Student: A tyrosine sits between two leucines in this target, a hepatic lectin-like protein from Saccostrea cucullata. How does our 63-residue minibinder meet it?

The target sequence: MENQPQELAGSCKATACEEECVGLSNGRPVCLEDRFKDECLNSLKITGGMKYCFVKKFLKWHAARDSCISMGAHLLIIETEAEQNFIQRQAFGEKWWIGGTDVNSEGTYYWEHSNSALNYTNWMKNEPNGGSRENCIEVLYLGDWNDKSCYTLTYYICEK

The starting binder: LSDFDENYPGFTENQKRLMMLKKLFMRRAKHMSKSSPPYIDMYDYIIKKAKQYGVLDEFLAML

The two are predicted to dock like this:
């Protein structure tokens, strides 16, 4: 198994990754782009140079974030109407975590990965209406946004 | 809704919205026997969106 005919085996130094290479717990190198592809095989969508992974695992927001990071990705950031329109077509009929939260900013949402304010928004009417609790952004069944307790279990979307 | 526009040229915005709400309703009905947590609030969501769009009477008439 570890005896590969190609020079890419054995270490991250010798592995020709397009992105970062990381060592697994068993010492084998893996390219982050390959981990992302492996986790997203039937759910990968690509547009405009962005890769999106729609993950149907029920996780709390922080666990979903960590899952995206483990694939060399991050929870989805939506900054344009064009991106929103693409995402909501693919997301139809389910609810999904995305990368916004108000945890470190009382009642004010930001994209955690980039530590940037929201510019584009697609809140459902009268949202966000949450208090000072830890709230995170979910995309609803038609693509509009809702603030929800970060401890709720739902699917999630990673991007890279 | 650019994908909706491709499939329904000539429809008004509210007609497109009604068709999407019908699609959601039929999707939930397909999964009624599986009480999944992600779907528990879907009917309330559909009614809320129908009210927001001003198509509630039309939507209810098809039920």
């Amino acid at each position: 198994m570890e005896n590969q005919p190609q020079e890419l085996a054995g270490s991250c130094k010798a592995t020709a990754c397009e992105e970062e290479c990381v060592g697994l717990s068993n010492g084998r190198p893996v390219c982050l782009e390959d981990r992302f592809k492996d986790e997203c095989l039937n759910s990968l969508k690509i547009t405009g140079g962005m890769k999106y992974c729609f993950v149907k695992k029920f996780l709390k927001w922080h666990a979903a974030r960590d899952s995206c990071i483990s694939m060399g990705a991050h929870l989805l950031i939506i900054e344009t109407e064009a991106e929103q329109n693409f995402i909501q077509r693919q997301a139809f009929g389910e609810k999904w975590w995305i990368g916004g939260t108000d945890v470190n900013s009382e009642g004010t949402y930001y994209w955690e990965h980039s530590n940037s304010a929201l510019n584009y928004t697609n809140w459902m009417k009268n949202e966000p209406n949450g208090g000072s609790r830890e709230n995170c952004i979910e995309v609803l069944y038609l693509g509009d946004w809702n603030d929800k307790s970060c401890y709720t279990l739902t699917y999630y979307i990673c991007e890279k | 809704l650019s994908d909706f526009d491709e499939n329904y040229p000539g429809f008004t915005e509210n007609q497109k919205r009604l068709m999407m709400l019908k699609k959601l309703f039929m999707r939930r009905a397909k999964h009624m026997s599986k009480s999944s947590p992600p779907y528990i609030d879907m009917y309330d969501y559909i009614i809320k969106k129908a009210k927001q769009y001003g198509v509630l009477d039309e939507f209810l008439a098809m039920l």

Tutor: That is the target's Y141, on a loop. The binder's second helix lies against it and the target's F92, while the third runs past the target's E94, K95, Y141 and D144. All structures and binding outcomes here are computed predictions, not experimental findings. Each variant carries substitutions in the binder and is compared with the working design, the best so far.

Student: True or false: the D3N variant and the starting design bind about equally?

Tutor: True, as predicted. In the first helix, D3 only grazes the target's R89, and asparagine rests against it more fully. Trading a negative charge for that closer fit makes no evident difference, so D3 stays.

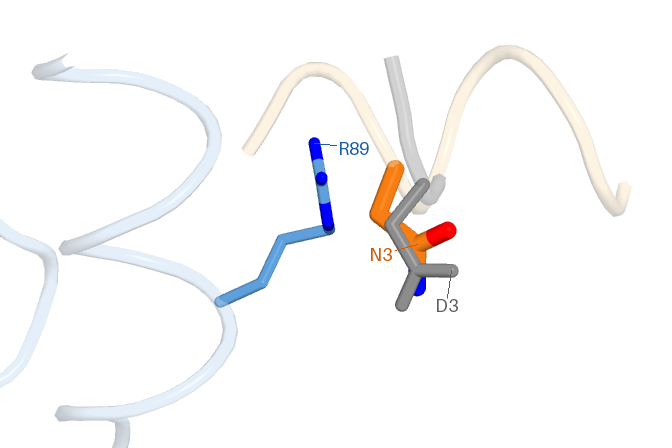
D3N beside the target's R89, with the old side chain gray, the new one orange and target residues blue. Each close-up shows one of several predicted models, with close polar atoms joined by dashes; a bond that most other predictions lack is treated as absent in the text.

Student: What's the likely effect of K23W/Y45M?

Tutor: A large predicted loss in binding. K23, in the second helix, leans on the target's F92. Y45, in the third, nestles among the target's M124, L140, Y141, L142 and D144, hydrogen bonding to D144 and the backbone of L142. The variant has no reliable placement, and this pair alone cannot tell us which substitution is responsible.

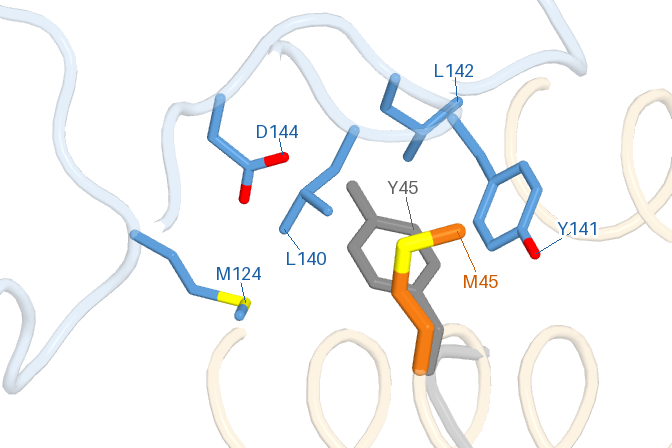
Y45M, overlaid on the earlier pose, with the target's M124, L140, Y141, L142 and D144.

Student: Is L1R likely to make the binder stickier?

Tutor: No, predicted binding is about unchanged. Neither leucine nor arginine keeps a steady hold on the target from this end of the chain.

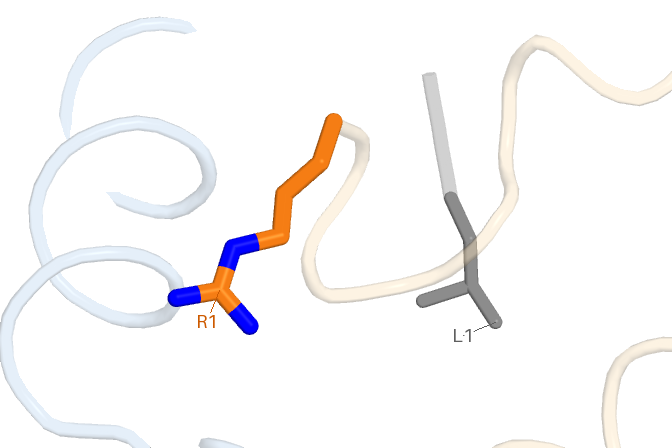
L1R, with no target residue close enough to draw.

Student: Would L24F/Y45L outperform the working design?

Tutor: No, it is predicted to do far worse. L24, in the second helix, fits against the target's F92, Y141 and L142. Phenylalanine adds bulk there, while leucine at 45 removes the ring and hydroxyl. The variant cannot be placed with confidence, so its contacts are unknown.

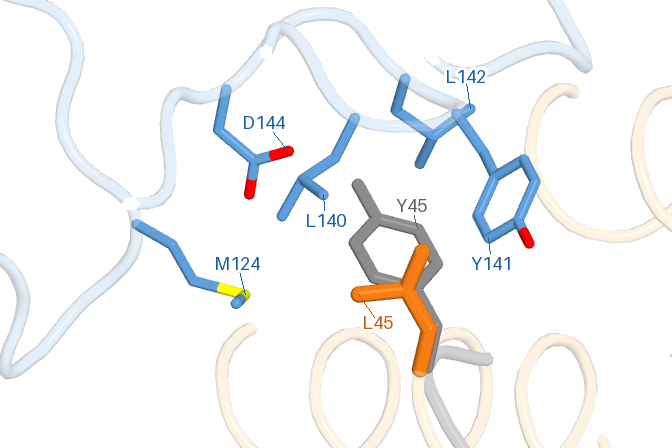
Y45L, overlaid on the earlier pose, with the target's M124, L140, Y141, L142 and D144.

Student: Suppose I claim that L1A binds about as well as the working design.

Tutor: The prediction agrees. Alanine, like leucine, makes no lasting contact. The binder's K49 picks up a contact with the target's M124, to no apparent benefit, and L1 stays.

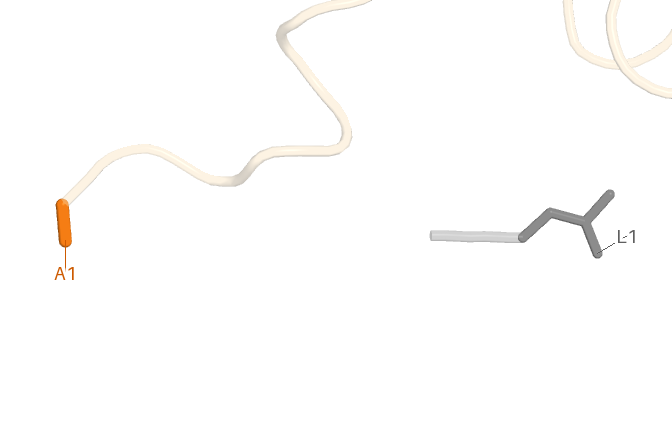
L1A, with no target residue within drawing range.

Student: What should we expect from Y45M alone?

Tutor: A large loss in modelled binding, with no trustworthy pose. Methionine is hydrophobic, but has neither tyrosine's flat ring nor a hydroxyl to donate hydrogen bonds. This substitution is damaging enough by itself, so the earlier pair tells us little about K23W.

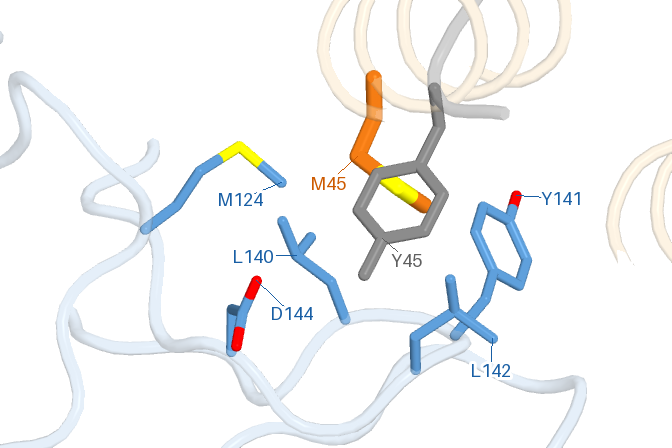
Y45M with the target's M124, L140, Y141, L142 and D144.

Student: Does Y45L alone make the binder stickier?

Tutor: No, it is predicted to be far less sticky, and its placement is uncertain. Leucine is shorter and offers no side-chain hydrogen bond to the target's D144 or L142 backbone. Hydrophobicity alone seems insufficient, and L24F remains unjudged.

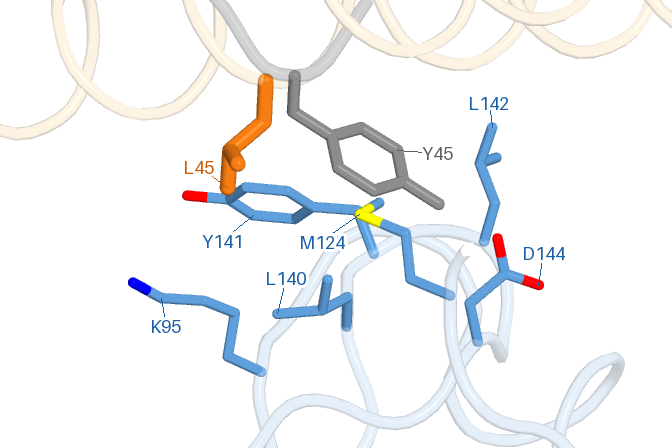
Y45L with the target's K95, M124, L140, Y141, L142 and D144.

Student: True or false: Y39H/D41N would beat the working design?

Tutor: False, it is expected to fall far behind. Both positions are in the third helix. Y39 touches and hydrogen bonds to the target's E94, whereas histidine makes no steady contact. D41 forms a salt bridge with the target's K95 and a hydrogen bond to Y141, whereas neutral asparagine only brushes them. Either loss could matter, and we cannot separate them.

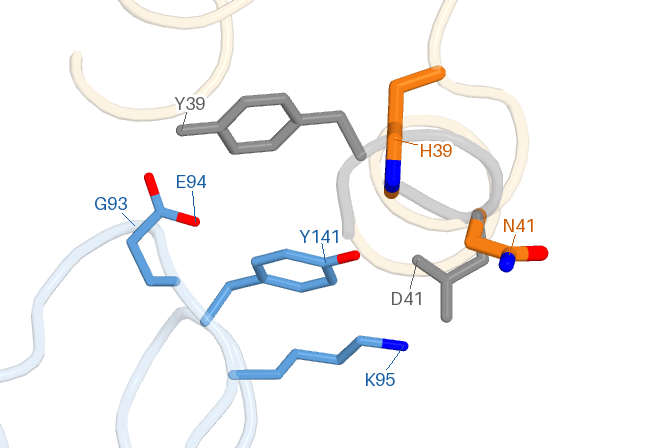
Y39H/D41N with the target's G93, E94, K95 and Y141.

Student: Is it true that Y45D and the working design bind about equally?

Tutor: No, the variant is predicted to bind far worse, with no dependable pose. Aspartate is short and would bring negative charge toward the target's D144. Since uncharged replacements also fare badly, the shared problem is probably losing tyrosine's combination of reach, ring and hydroxyl.

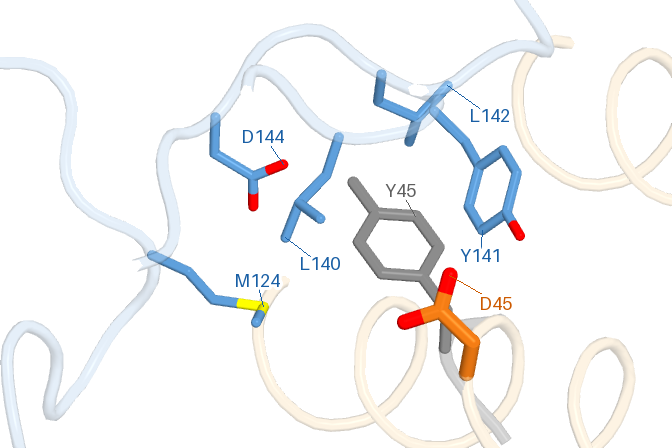
Y45D, overlaid on the earlier pose, with the target's M124, L140, Y141, L142 and D144.

Student: What is R27Y likely to do?

Tutor: It gives a predicted gain in binding. R27, in the second helix, touches the target's G93 and forms a salt bridge with E94, but lies near the positive K56. Tyrosine keeps the G93 contact, hydrogen bonds to E94 and adds contact with F92. The binder's M42 also reaches the target's G93, and its K49 reaches M124. Relieving repulsion and adding aromatic contact plausibly outweigh the lost salt bridge. This becomes the working design.

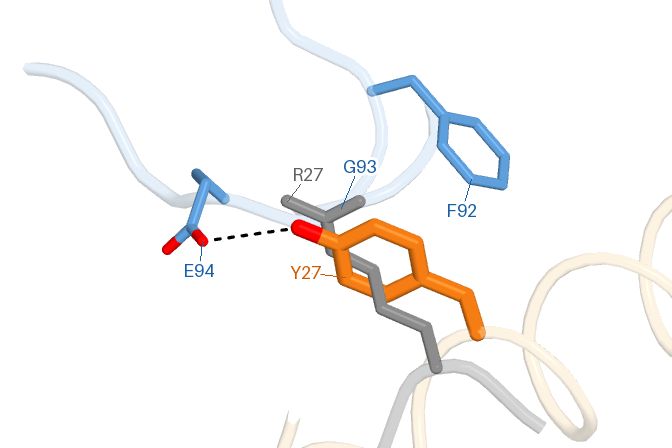
R27Y with the target's F92, G93 and E94.

Student: Would adding Q52E make it stickier?

Tutor: No, likely unchanged in the model. From the third helix, glutamine and glutamate both rest against the target's K125. The opposite charges form no salt bridge, and Q52 stays.

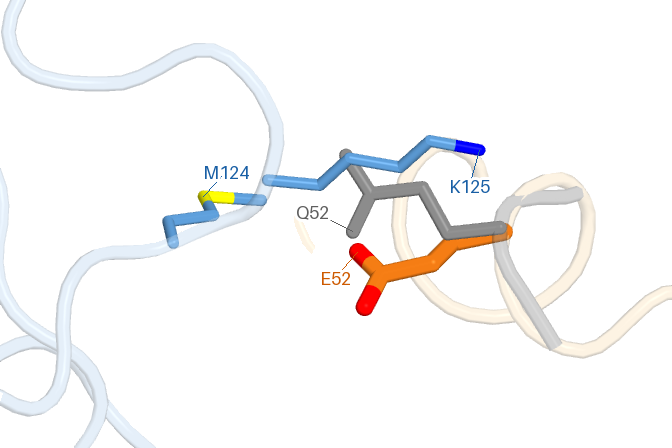
Q52E with the target's M124 and K125.

Student: Would Y45V/Q52D come out ahead of the working design?

Tutor: No, far behind in predicted binding. Small valine retains only the target's Y141 from tyrosine's surroundings and loses the hydrogen bonds. Aspartate at 52 still touches the target's K125. New contacts from the binder's K48 to the K125 backbone and from its K49 to D144 do not compensate. Earlier variants point to losing Y45 as the cause, though Q52D is not tested alone.

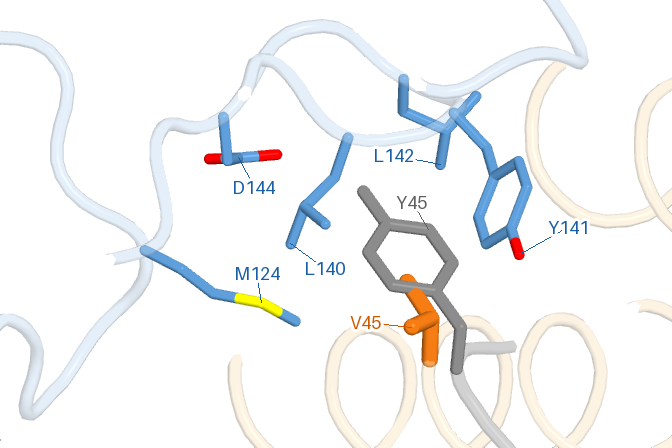
Y45V with the target's M124, L140, Y141, L142 and D144.

Student: My next claim is that L21Q/L24M ties with the working design. True or false?

Tutor: False, its predicted binding is far weaker. In the second helix, L21 grazes the target's L142, while polar glutamine skims F92, G93 and Y141. Methionine at 24 keeps F92 but loses Y141 and L142.

The binder shifts: its M20 leaves the target's L142, and its K23 and Y27 leave F92, although its R28 gains a salt bridge with E94 and its K49 meets L142. Poorer hydrophobic packing is a plausible cause, but neither substitution is isolated.

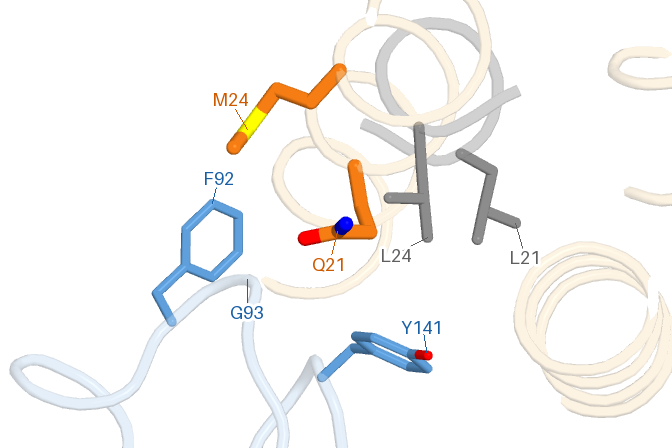
L21Q/L24M with the target's F92, G93 and Y141.

Student: What's the likely effect of M20R?

Tutor: No real change in predicted binding. M20, in the second helix, touches the target's F92 and L142, while arginine only brushes L142. Those methionine contacts seem dispensable, but with nothing gained, M20 stays.

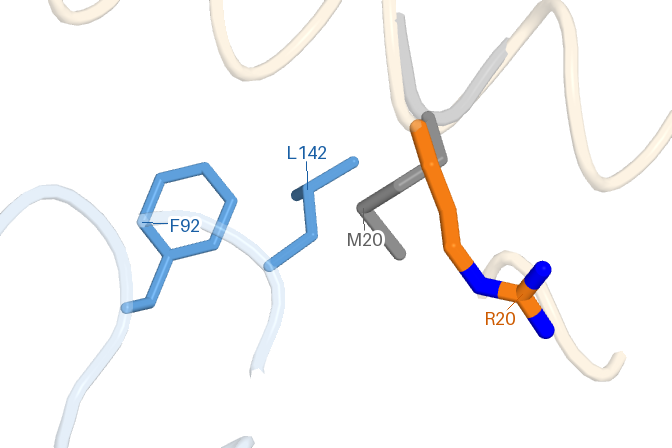
M20R with the target's F92 and L142.

Student: Is K22I/K30P likely to make the binder stickier?

Tutor: Yes, it is predicted to be stickier. Position 22 is in the second helix and 30 in the following loop, and neither steadily touches the target before or after. The pose shifts, however. The binder's R17 now hydrogen bonds to the target's L142 backbone, its L18 meets L142 and its L21 meets F92. Meanwhile, its M20 leaves L142, its K23 leaves F92 and its L24 leaves Y141.

Proline restricts the backbone and isoleucine may alter internal packing, so the effect could be indirect. Neither gets the credit alone, and both join R27Y in the working design.

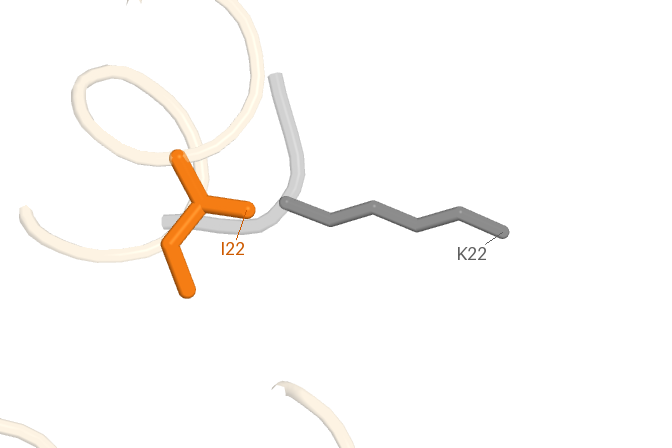
K22I, with no target residue near enough to show.

Student: True or false: M20R/Q52E would outperform this working design?

Tutor: False, a tie is predicted. Arginine at 20 touches the target's F92 as methionine does, perhaps through its hydrocarbon stem, while glutamate at 52 has only a glancing contact with the target's K125. Neither is kept.

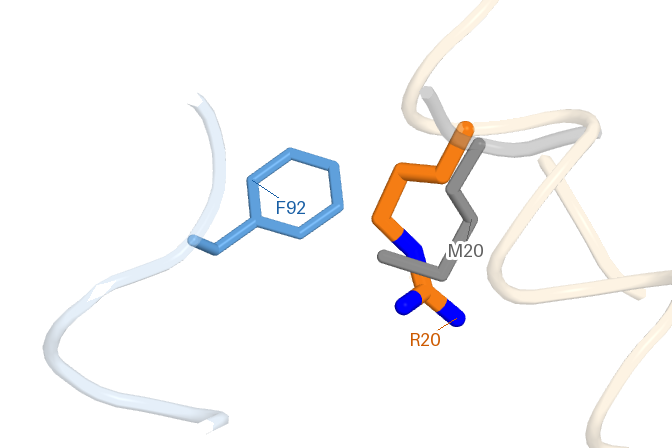
M20R with the target's F92.

Student: Does D57E bind about as well as the working design?

Tutor: Yes, about equally in the model. This fourth-helix position has no steady target contact with either acidic side chain, and D57 stays.

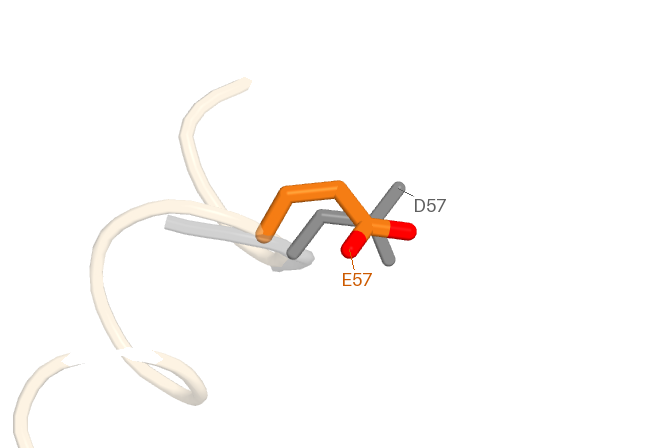
D57E, with no target residue close enough to draw.

Student: What would you expect from M26I/Q52E?

Tutor: Little change in predicted binding. Neither methionine nor isoleucine at 26, in the second helix, engages the target, and glutamate again loosens the contact with the target's K125. The working design stands.

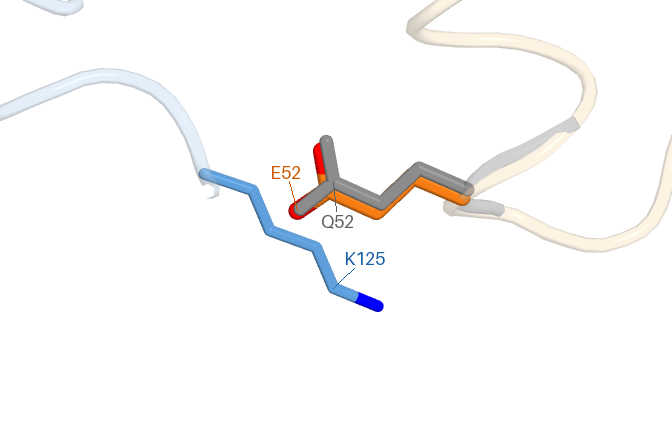
Q52E with the target's K125.

Student: Which design is best overall?

Tutor: The one carrying K22I/R27Y/K30P, predicted to bind far better than the start, with a confidently modelled interface.

Its sequence is: LSDFDENYPGFTENQKRLMMLIKLFMYRAPHMSKSSPPYIDMYDYIIKKAKQYGVLDEFLAML

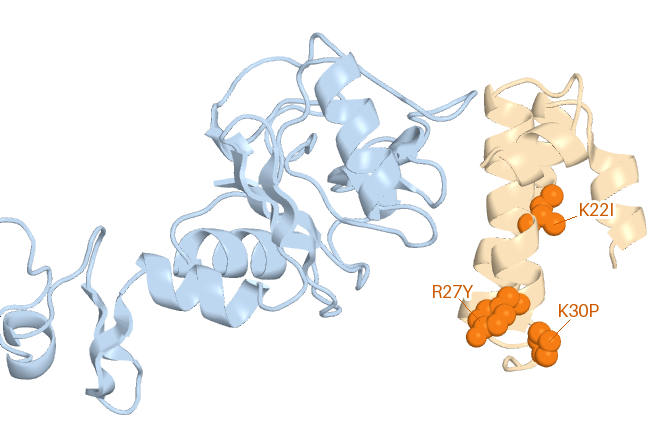
The final complex, with the target pale blue, the binder pale orange and side chains that differ from the start as orange spheres.

Student: So what does this target want from a binder?

Tutor: The predictions most clearly favor tyrosine at binder position 45, with its ring among the target's M124, L140, Y141 and L142 and hydrogen bonds to D144 and the L142 backbone. They also favor hydrophobic side chains against the target's F92, Y141 and L142, supplied in the final pose by the binder's L18, M20, L21 and M42.

Polar partners surround these. The binder's D41 pairs with the target's K95 and Y141, its R28 with E94 and the G93 backbone, its K49 with D144, and its R17 with the L142 backbone. Most of these roles rest on modelled contacts rather than single substitutions.

Tyrosine is favored over arginine at 27, although it is not among the final pose's contacts, and I22 with P30 seems to help indirectly. The tested changes at 1, 3, 20, 26, 52 and 57 make little difference. The predictions argue against aliphatic or acidic replacements for Y45, and against the pairs Y39H/D41N and L21Q/L24M, which give up polar bonds and hydrophobic packing respectively.